# Reshaping a minibinder for a helix-turn-helix regulator

A phenylalanine on a helix near the target's C-terminus stood out in this site, with side chains from both of the binder's helices and one of its strands gathered around it. The target was a helix-turn-helix transcriptional regulator from Oscillospiraceae, possibly a single domain of it, and the binder had 70 residues. All structures and outcomes here came from computation, and none was checked by experiment.

Target: MIGERIKLLRQKNSLTQKDIADMLEISRTAVNSWEMDVSVPSAAYLIELSKKLGTSVDFLLGLDKTASINVSGLTPDEVATLVDVANRFRAAHGCNPDSL

Starting binder: SRMLNQIAGFLELFIDELEKDAGNPVIREIIPILRRLVAQIKRRPGPAEGPKATLRADFETRSMSIDVQN

The two are predicted to dock like this:
């Protein structure tokens, strides 16, 4: 749901609910109600949230199910771990044994 | 650092989605790998020198890919 994505993206940016509320000039209670799926942000607030959180409205709404991030601050070993994970997904999807 | 926190948070978001399908043996093996990586990233105070890369996650198919620049 939208609330879970707002909360996780907010935490990813190291922001509190109060920080978001101050940025949007609304109450912290309003931000919390969005995150708990009690209410849904208006289209205008979705646009502002996307800008503040560094994402798209489509991702917040779940219309775009993909997300990307620059990981250039990781060590070569850490990137290699992510490459290994990506390869495991590719093997599971692209080389289905039943399709042999 | 904000960069490392953003990377760790991104991975945690994806791990939470993977846990919804932890009965899948591929996903079950991947979850601990990613959790260990997140823990390693969180222990560092700042970004390291390393390859340029963009990580992509698909939250519908529960898959991940990476584009490493030379």
């Amino acid at each position: 749901m939208i609330g879970e994505r707002i909360k996780l993206l907010r935490q990813k940016n190291s922001l509190t609910q109060k920080d978001i509320a101050d940025m949007l000039e609304i109450s912290r209670t309003a931000v919390n109600s969005w995150e708990m799926d009690v209410s849904v942000p208006s289209a205008a607030y979705l646009i502002e949230l996307s800008k503040k959180l560094g994402t798209s409205v489509d991702f917040l709404l779940g219309l775009d199910k993909t997300a990307s991030i620059n990981v250039s601050g990781l060590t070569p070993d850490e990137v290699a771990t992510l490459v290994d994970v990506a390869n495991r997904f590719r093997a599971a999807h692209g080389c289905n044994p039943d399709s042999l | 650092s904000r960069m490392l926190n953003q990377i760790a948070g991104f991975l945690e978001l994806f791990i939470d989605e993977l846990e919804k399908d932890a009965g899948n043996p591929v996903i079950r093996e991947i979850i601990p790998i990613l959790r260990r990586l997140v823990a390693q990233i969180k222990r560092r105070p700042g970004p390291a020198e390393g390859p340029k890369a963009t990580l992509r996650a698909d939250f519908e198919t529960r898959s991940m890919s990476i584009d490493v620049q030379n």

That phenylalanine was the target's F89. Nearby, the binder's second helix lay along the target helix bearing L82 and V85, while its first strand paired with the target's strand around A67 and I69. Each round changed the working design, the best so far, and was compared with it.

## 1. P51->K

P51->K left predicted affinity about level. The binder's loop proline had rested against target P76 and V79, whereas lysine only grazed target S72. Binder L55 picked up target I69, and the proline's nonpolar contacts appeared dispensable. The working design kept proline.

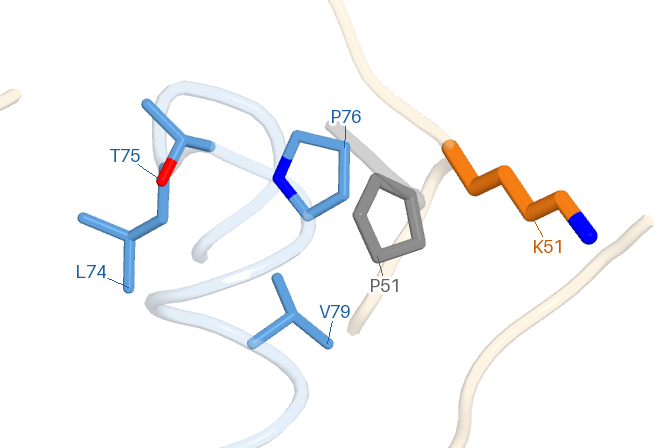
P51->K near target P76 and V79, with the old side chain in gray, the new one in orange and target residues in blue. Each close-up shows one of several predicted models, with close polar atoms joined by dashes; the description keeps to bonds found in a majority of the models.

## 2. A48->T

With A48->T, the binder performed much as before in silico. Both residues met target T75 and formed a backbone hydrogen bond with target G73. A main-chain bond can survive a side-chain swap, which probably explained the tolerance. Alanine stayed.

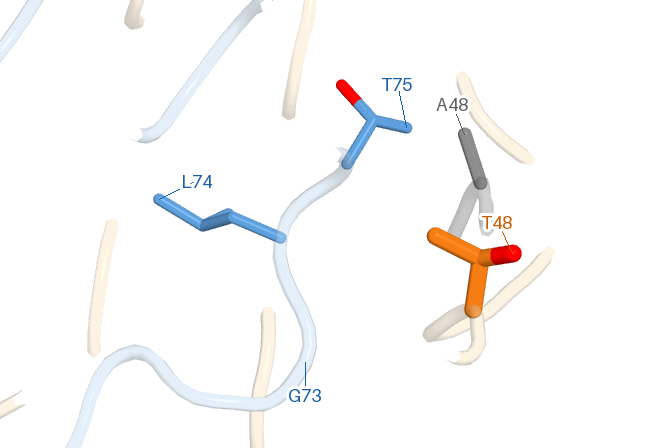
A48->T beside target G73, L74 and T75.

## 3. Q6->Y

Q6->Y was not expected to shift affinity appreciably. Glutamine, in the binder's first helix, had only brushed target N13 and I69. Tyrosine settled against target G54 and I69, but binder F10 lost target S68, perhaps offsetting the gain. The change was set aside.

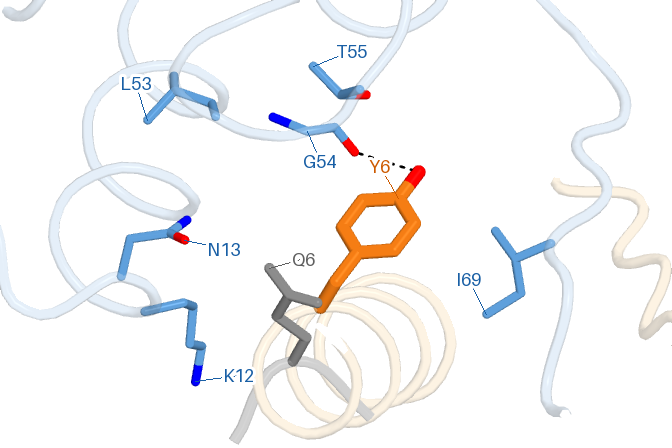
Q6->Y among target N13, G54 and I69.

## 4. R56->A

R56->A made little computed difference and was not kept. On the binder's first strand, arginine and alanine alike made only glancing contact with target A67 and S68, so the long charged side chain seemed to contribute little.

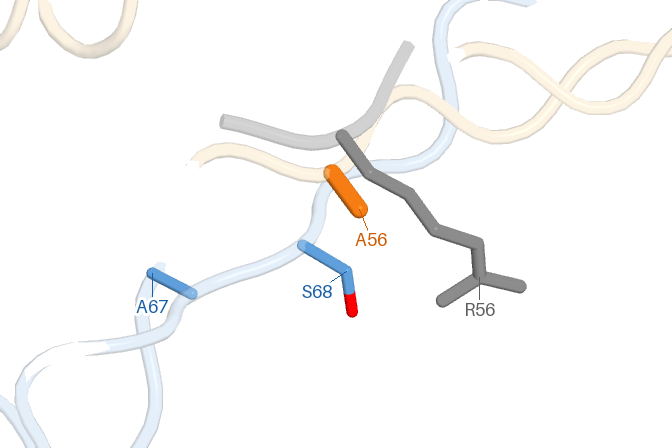
R56->A opposite target A67 and S68.

## 5. E60->D

For E60->D, predicted affinity held steady. The shorter acid kept both the negative charge and this binder loop's contact with target K65. A new hydrogen bond from binder Q6's backbone to target N13 brought no evident advantage, and glutamate remained.

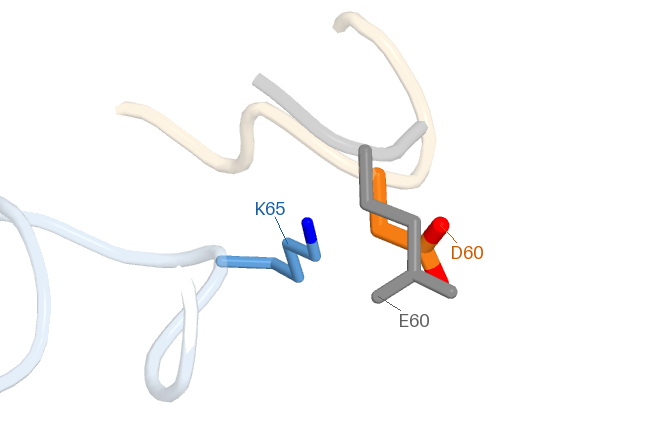
E60->D next to target K65.

## 6. L4->F + D58->G

L4->F + D58->G roughly matched the working design in silico. In the first helix, phenylalanine leaned on target G73, which leucine had scarcely reached. In the first strand, glycine gave up most of aspartate's contact with target T66. The effects might have cancelled or both been small, and neither change was adopted.

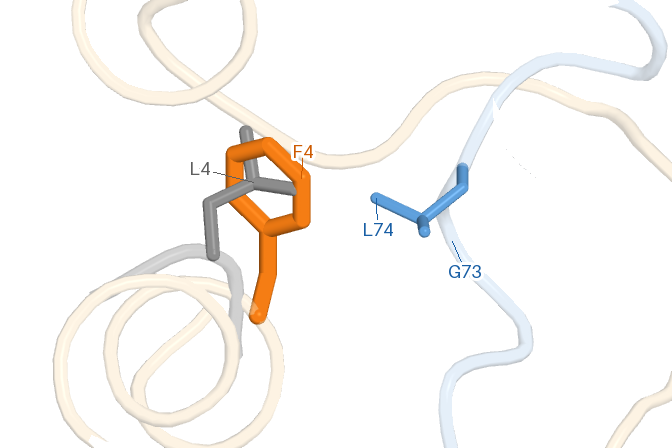
L4->F by target G73 and L74, with the old binder laid onto the new pose.

## 7. L37->V

L37->V was expected to enhance affinity greatly. Leucine, in the binder's second helix, had pressed against target E78 and L82, while valine met target T81 instead. Binder I7 gained target I69, although binder Q40 lost its hydrogen bond and packing with target E78.

A smaller nonpolar side chain may have let the helices seat more comfortably, though the contacts alone did not account for so large a gain. This became the working design.

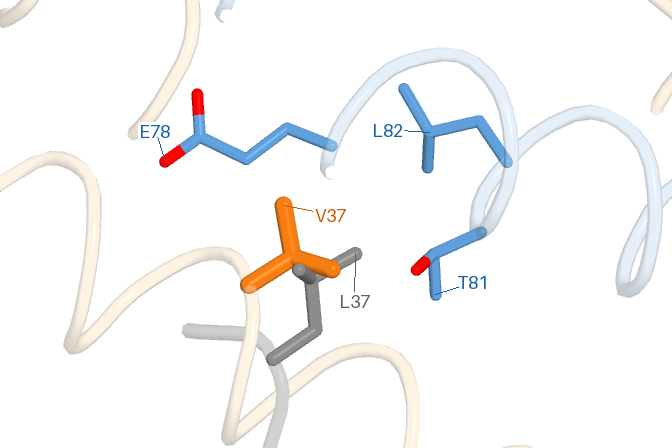
L37->V facing target E78, T81 and L82.

## 8. S63->T

Predicted affinity hardly moved with S63->T. On the binder's second strand, threonine retained serine's contact with target F89 and added target H93. The extra methyl group apparently fitted without helping, so serine stayed.

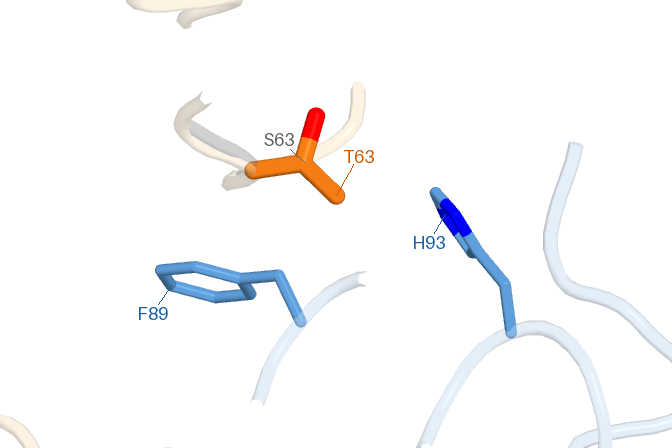
S63->T alongside target F89 and H93.

## 9. L11->D + F59->S

L11->D + F59->S underperformed severely in silico. The variant could not be placed reliably on the target, so its contacts were unknown. Binder L11 had only skimmed target L82, while binder F59 had lain against the target's own F59 and bonded to target K65 through the backbone.

Losing that aromatic contact could have been costly, as could putting a charge at a nonpolar helix position that might support the binder's fold. The causes could not be separated, and both changes were discarded.

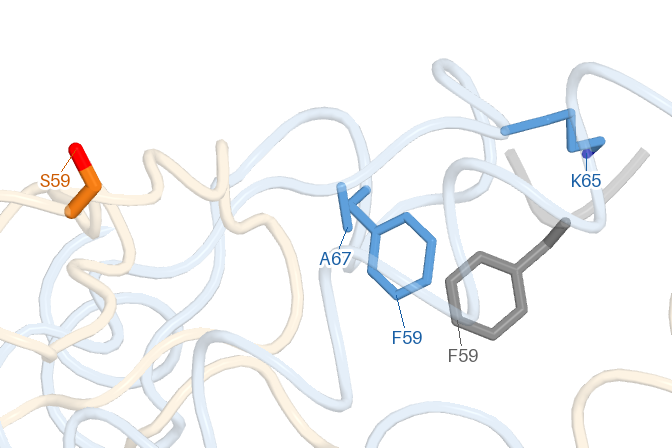
F59->S near target F59, K65 and A67, with the variant laid onto the earlier design's pose.

## 10. F10->R + E29->Q

A steep drop in affinity was predicted for F10->R + E29->Q. Binder F10 had covered target A67, S68 and I69. Arginine kept I69 but turned toward target G54, hydrogen bonding to its backbone. In the second helix, neutral glutamine lost glutamate's salt bridge to target R88.

Binder F14 also slipped off target F89. Either the missing ring or the missing charge pair could have been responsible, and the pair was dropped.

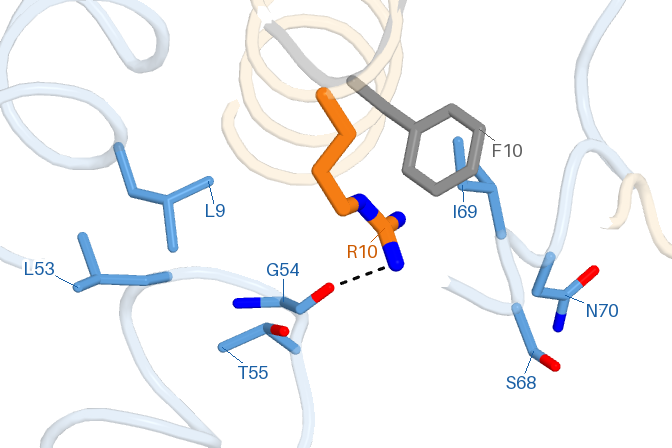
F10->R among target G54, S68 and I69.

## 11. R2->L + E12->G

R2->L + E12->G outperformed the working design in silico. Binder R2 had held no lasting target contact, and leucine came only lightly against target M23 and K52. Glycine largely surrendered glutamate's contact with target K12.

The clearer gains came at binder Q6, which now touched target L53 and hydrogen bonded to the backbone of target K51. The first helix may have settled differently, though neither change could be credited alone. Both were carried forward.

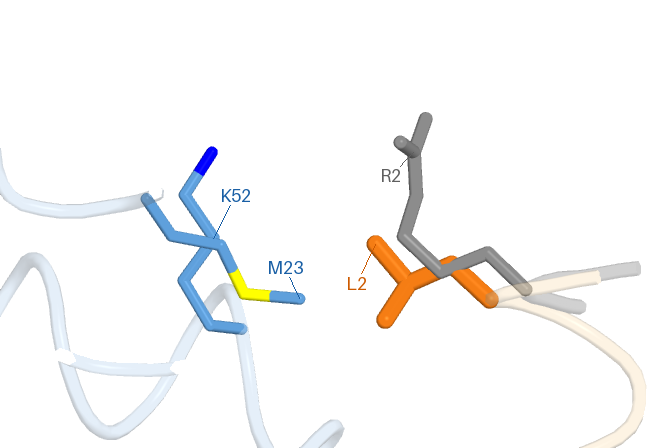
R2->L near target M23 and K52.

## 12. L55->F

L55->F was expected to reduce affinity. On the binder's first strand, phenylalanine preserved the backbone bond to target I69 and the contact with target V71, and also packed against I69. However, binder I7 lost its own contact with I69, suggesting that the ring crowded a neighbor out. Leucine was retained.

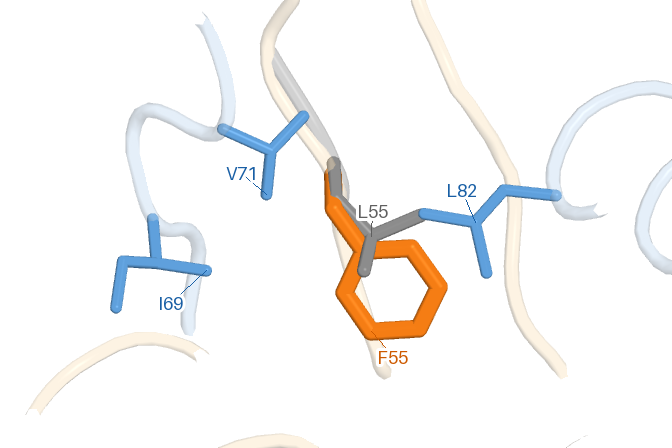
L55->F beside target I69, V71 and L82.

## 13. F59->L + M64->F

In silico, F59->L + M64->F underperformed by a wide margin. Leucine kept the binder loop's contacts with target F59 and K65. On the second strand, methionine had touched target F89, and phenylalanine spread across target L82, V85 and A86 as well.

Yet binder Q6 lost a hydrogen bond, by then to the backbone of target K52, while binder I7 and F10 lost target I69 and S68, respectively. The new bulk may have displaced the first helix, or the ring at binder position 59 may have been missed. Neither change survived.

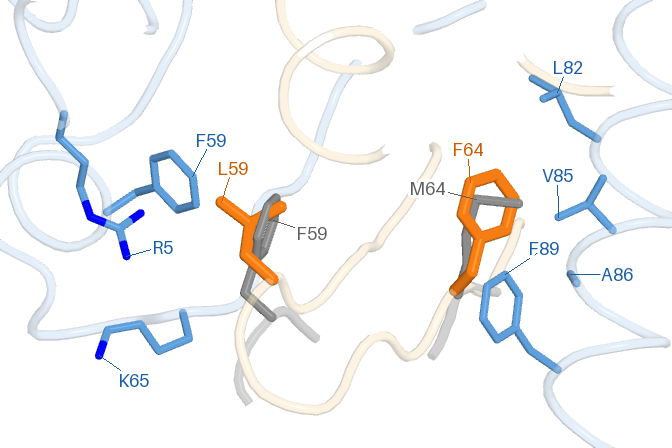
F59->L + M64->F with target F59, K65, L82, V85, A86 and F89.

## 14. A8->R + F14->N

A8->R + F14->N was expected to reduce affinity sharply. Binder position 8 stayed peripheral, trading a faint contact with target K12 for one with target S14. Binder F14 had lain against target F89, whereas asparagine found no stable partner. The lost aromatic contact was the likelier cause, but it was not tested alone. The working design stood.

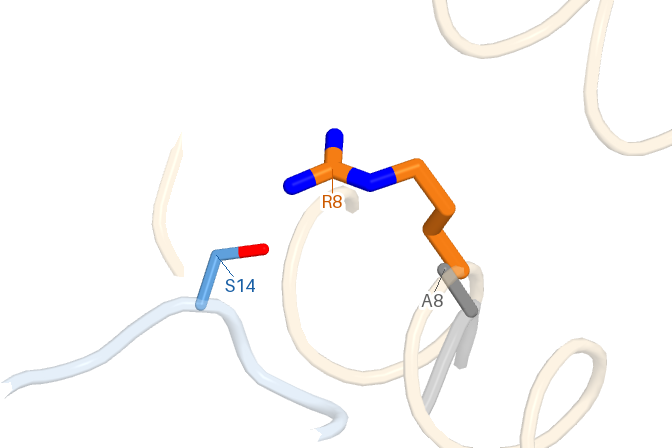
A8->R near target S14.

## 15. L34->N

L34->N came out about even in silico. Leucine in the second helix had contacted target V85, and the polar asparagine only grazed target L82 and V85. Binder M64 gained L82, possibly compensating. The change was not taken up.

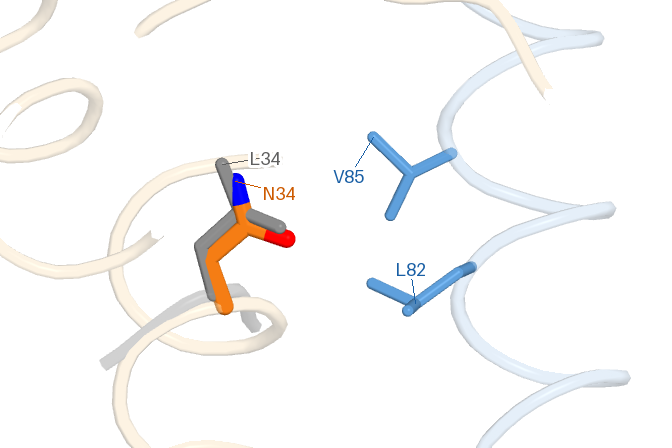
L34->N opposite target L82 and V85.

## 16. D16->W

With D16->W, the binder underperformed in silico. Aspartate in the first helix had formed a salt bridge with target K12. Tryptophan instead lay against target L8, and binder L13 gained target L9. The added nonpolar contact apparently did not repay the lost charge pair, so aspartate stayed.

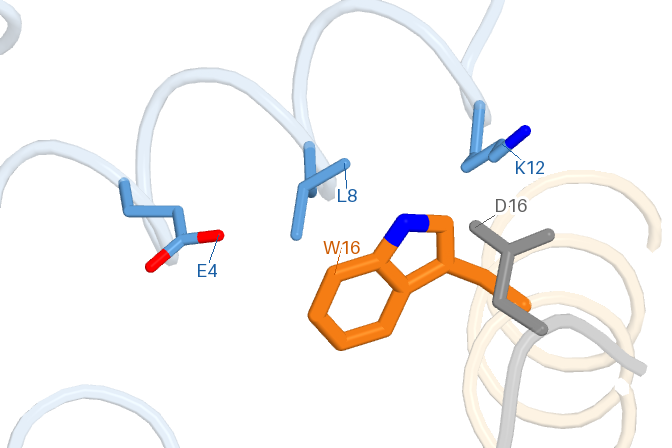
D16->W among target E4, L8 and K12.

## 17. D21->N

D21->N was expected to enhance affinity. Aspartate, in the loop between the binder's helices, had lacked a regular partner. Asparagine hydrogen bonded to the backbone of target L100, the last residue of the chain shown. Binder R62 also engaged L100, and binder I27 moved to it from target F89.

An amide can donate a hydrogen bond where a carboxylate cannot, and removing the charge may also have eased repulsion from the chain's end. The change joined the working design.

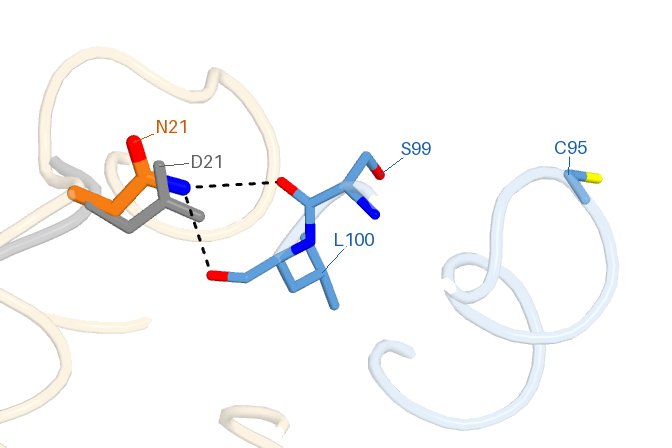
D21->N near target C95, S99 and L100.

## 18. Q6->I

Q6->I underperformed heavily in silico and was not kept. Glutamine had been hydrogen bonding to the backbone of target K52 and touching target L53 and G54. Isoleucine held L53 and made a main-chain bond to target N13, but lost the rest.

Tyrosine had been tolerated in round 3, before glutamine acquired these contacts. Both of those side chains could reach G54 and offer a polar tip, so the short, branched isoleucine plausibly lacked the reach or the chemistry.

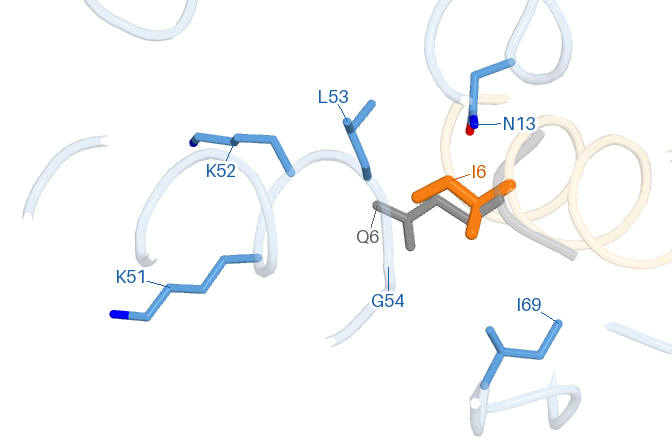
Q6->I among target N13, K52, L53 and G54.

## The final design

The best design overall came from round 17 and carried R2->L + E12->G + D21->N + L37->V. It far outperformed the starting binder in silico, with a confidently predicted interface.

Final binder: SLMLNQIAGFLGLFIDELEKNAGNPVIREIIPILRRVVAQIKRRPGPAEGPKATLRADFETRSMSIDVQN

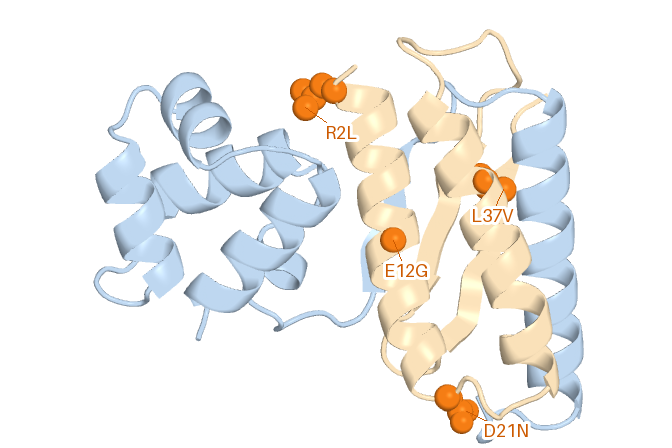
The final complex, with the target in pale blue, the binder in pale orange and side chains that differ from the start as orange spheres.

## What the target wanted

The predictions favored a paired strand flanked by well-fitted nonpolar side chains. Binder A53, L55, A57 and F59 made backbone bonds along target V71, I69, A67 and K65. Binder F14, L18, I30 and M64 surrounded target F89, F10 covered the target's strand, and F59 met target F59. Every variant that replaced one of those binder phenylalanines fared far worse, though always alongside a second change.

Size mattered too, with valine preferred to leucine at binder position 37 and leucine to phenylalanine at 55. Around the edges, the predictions favored glutamine at 6, asparagine at 21, and an acid at 16 facing target K12. The acid at 29 facing target R88 also seemed worth keeping, with less direct evidence.

Binder positions 34, 48, 51, 56, 60 and 63 tolerated the substitutions tried. What the predictions discouraged was a branched nonpolar residue at 6, stripping aromatic rings from the interface, and adding bulk at the expense of a salt bridge or a neighbor's contact.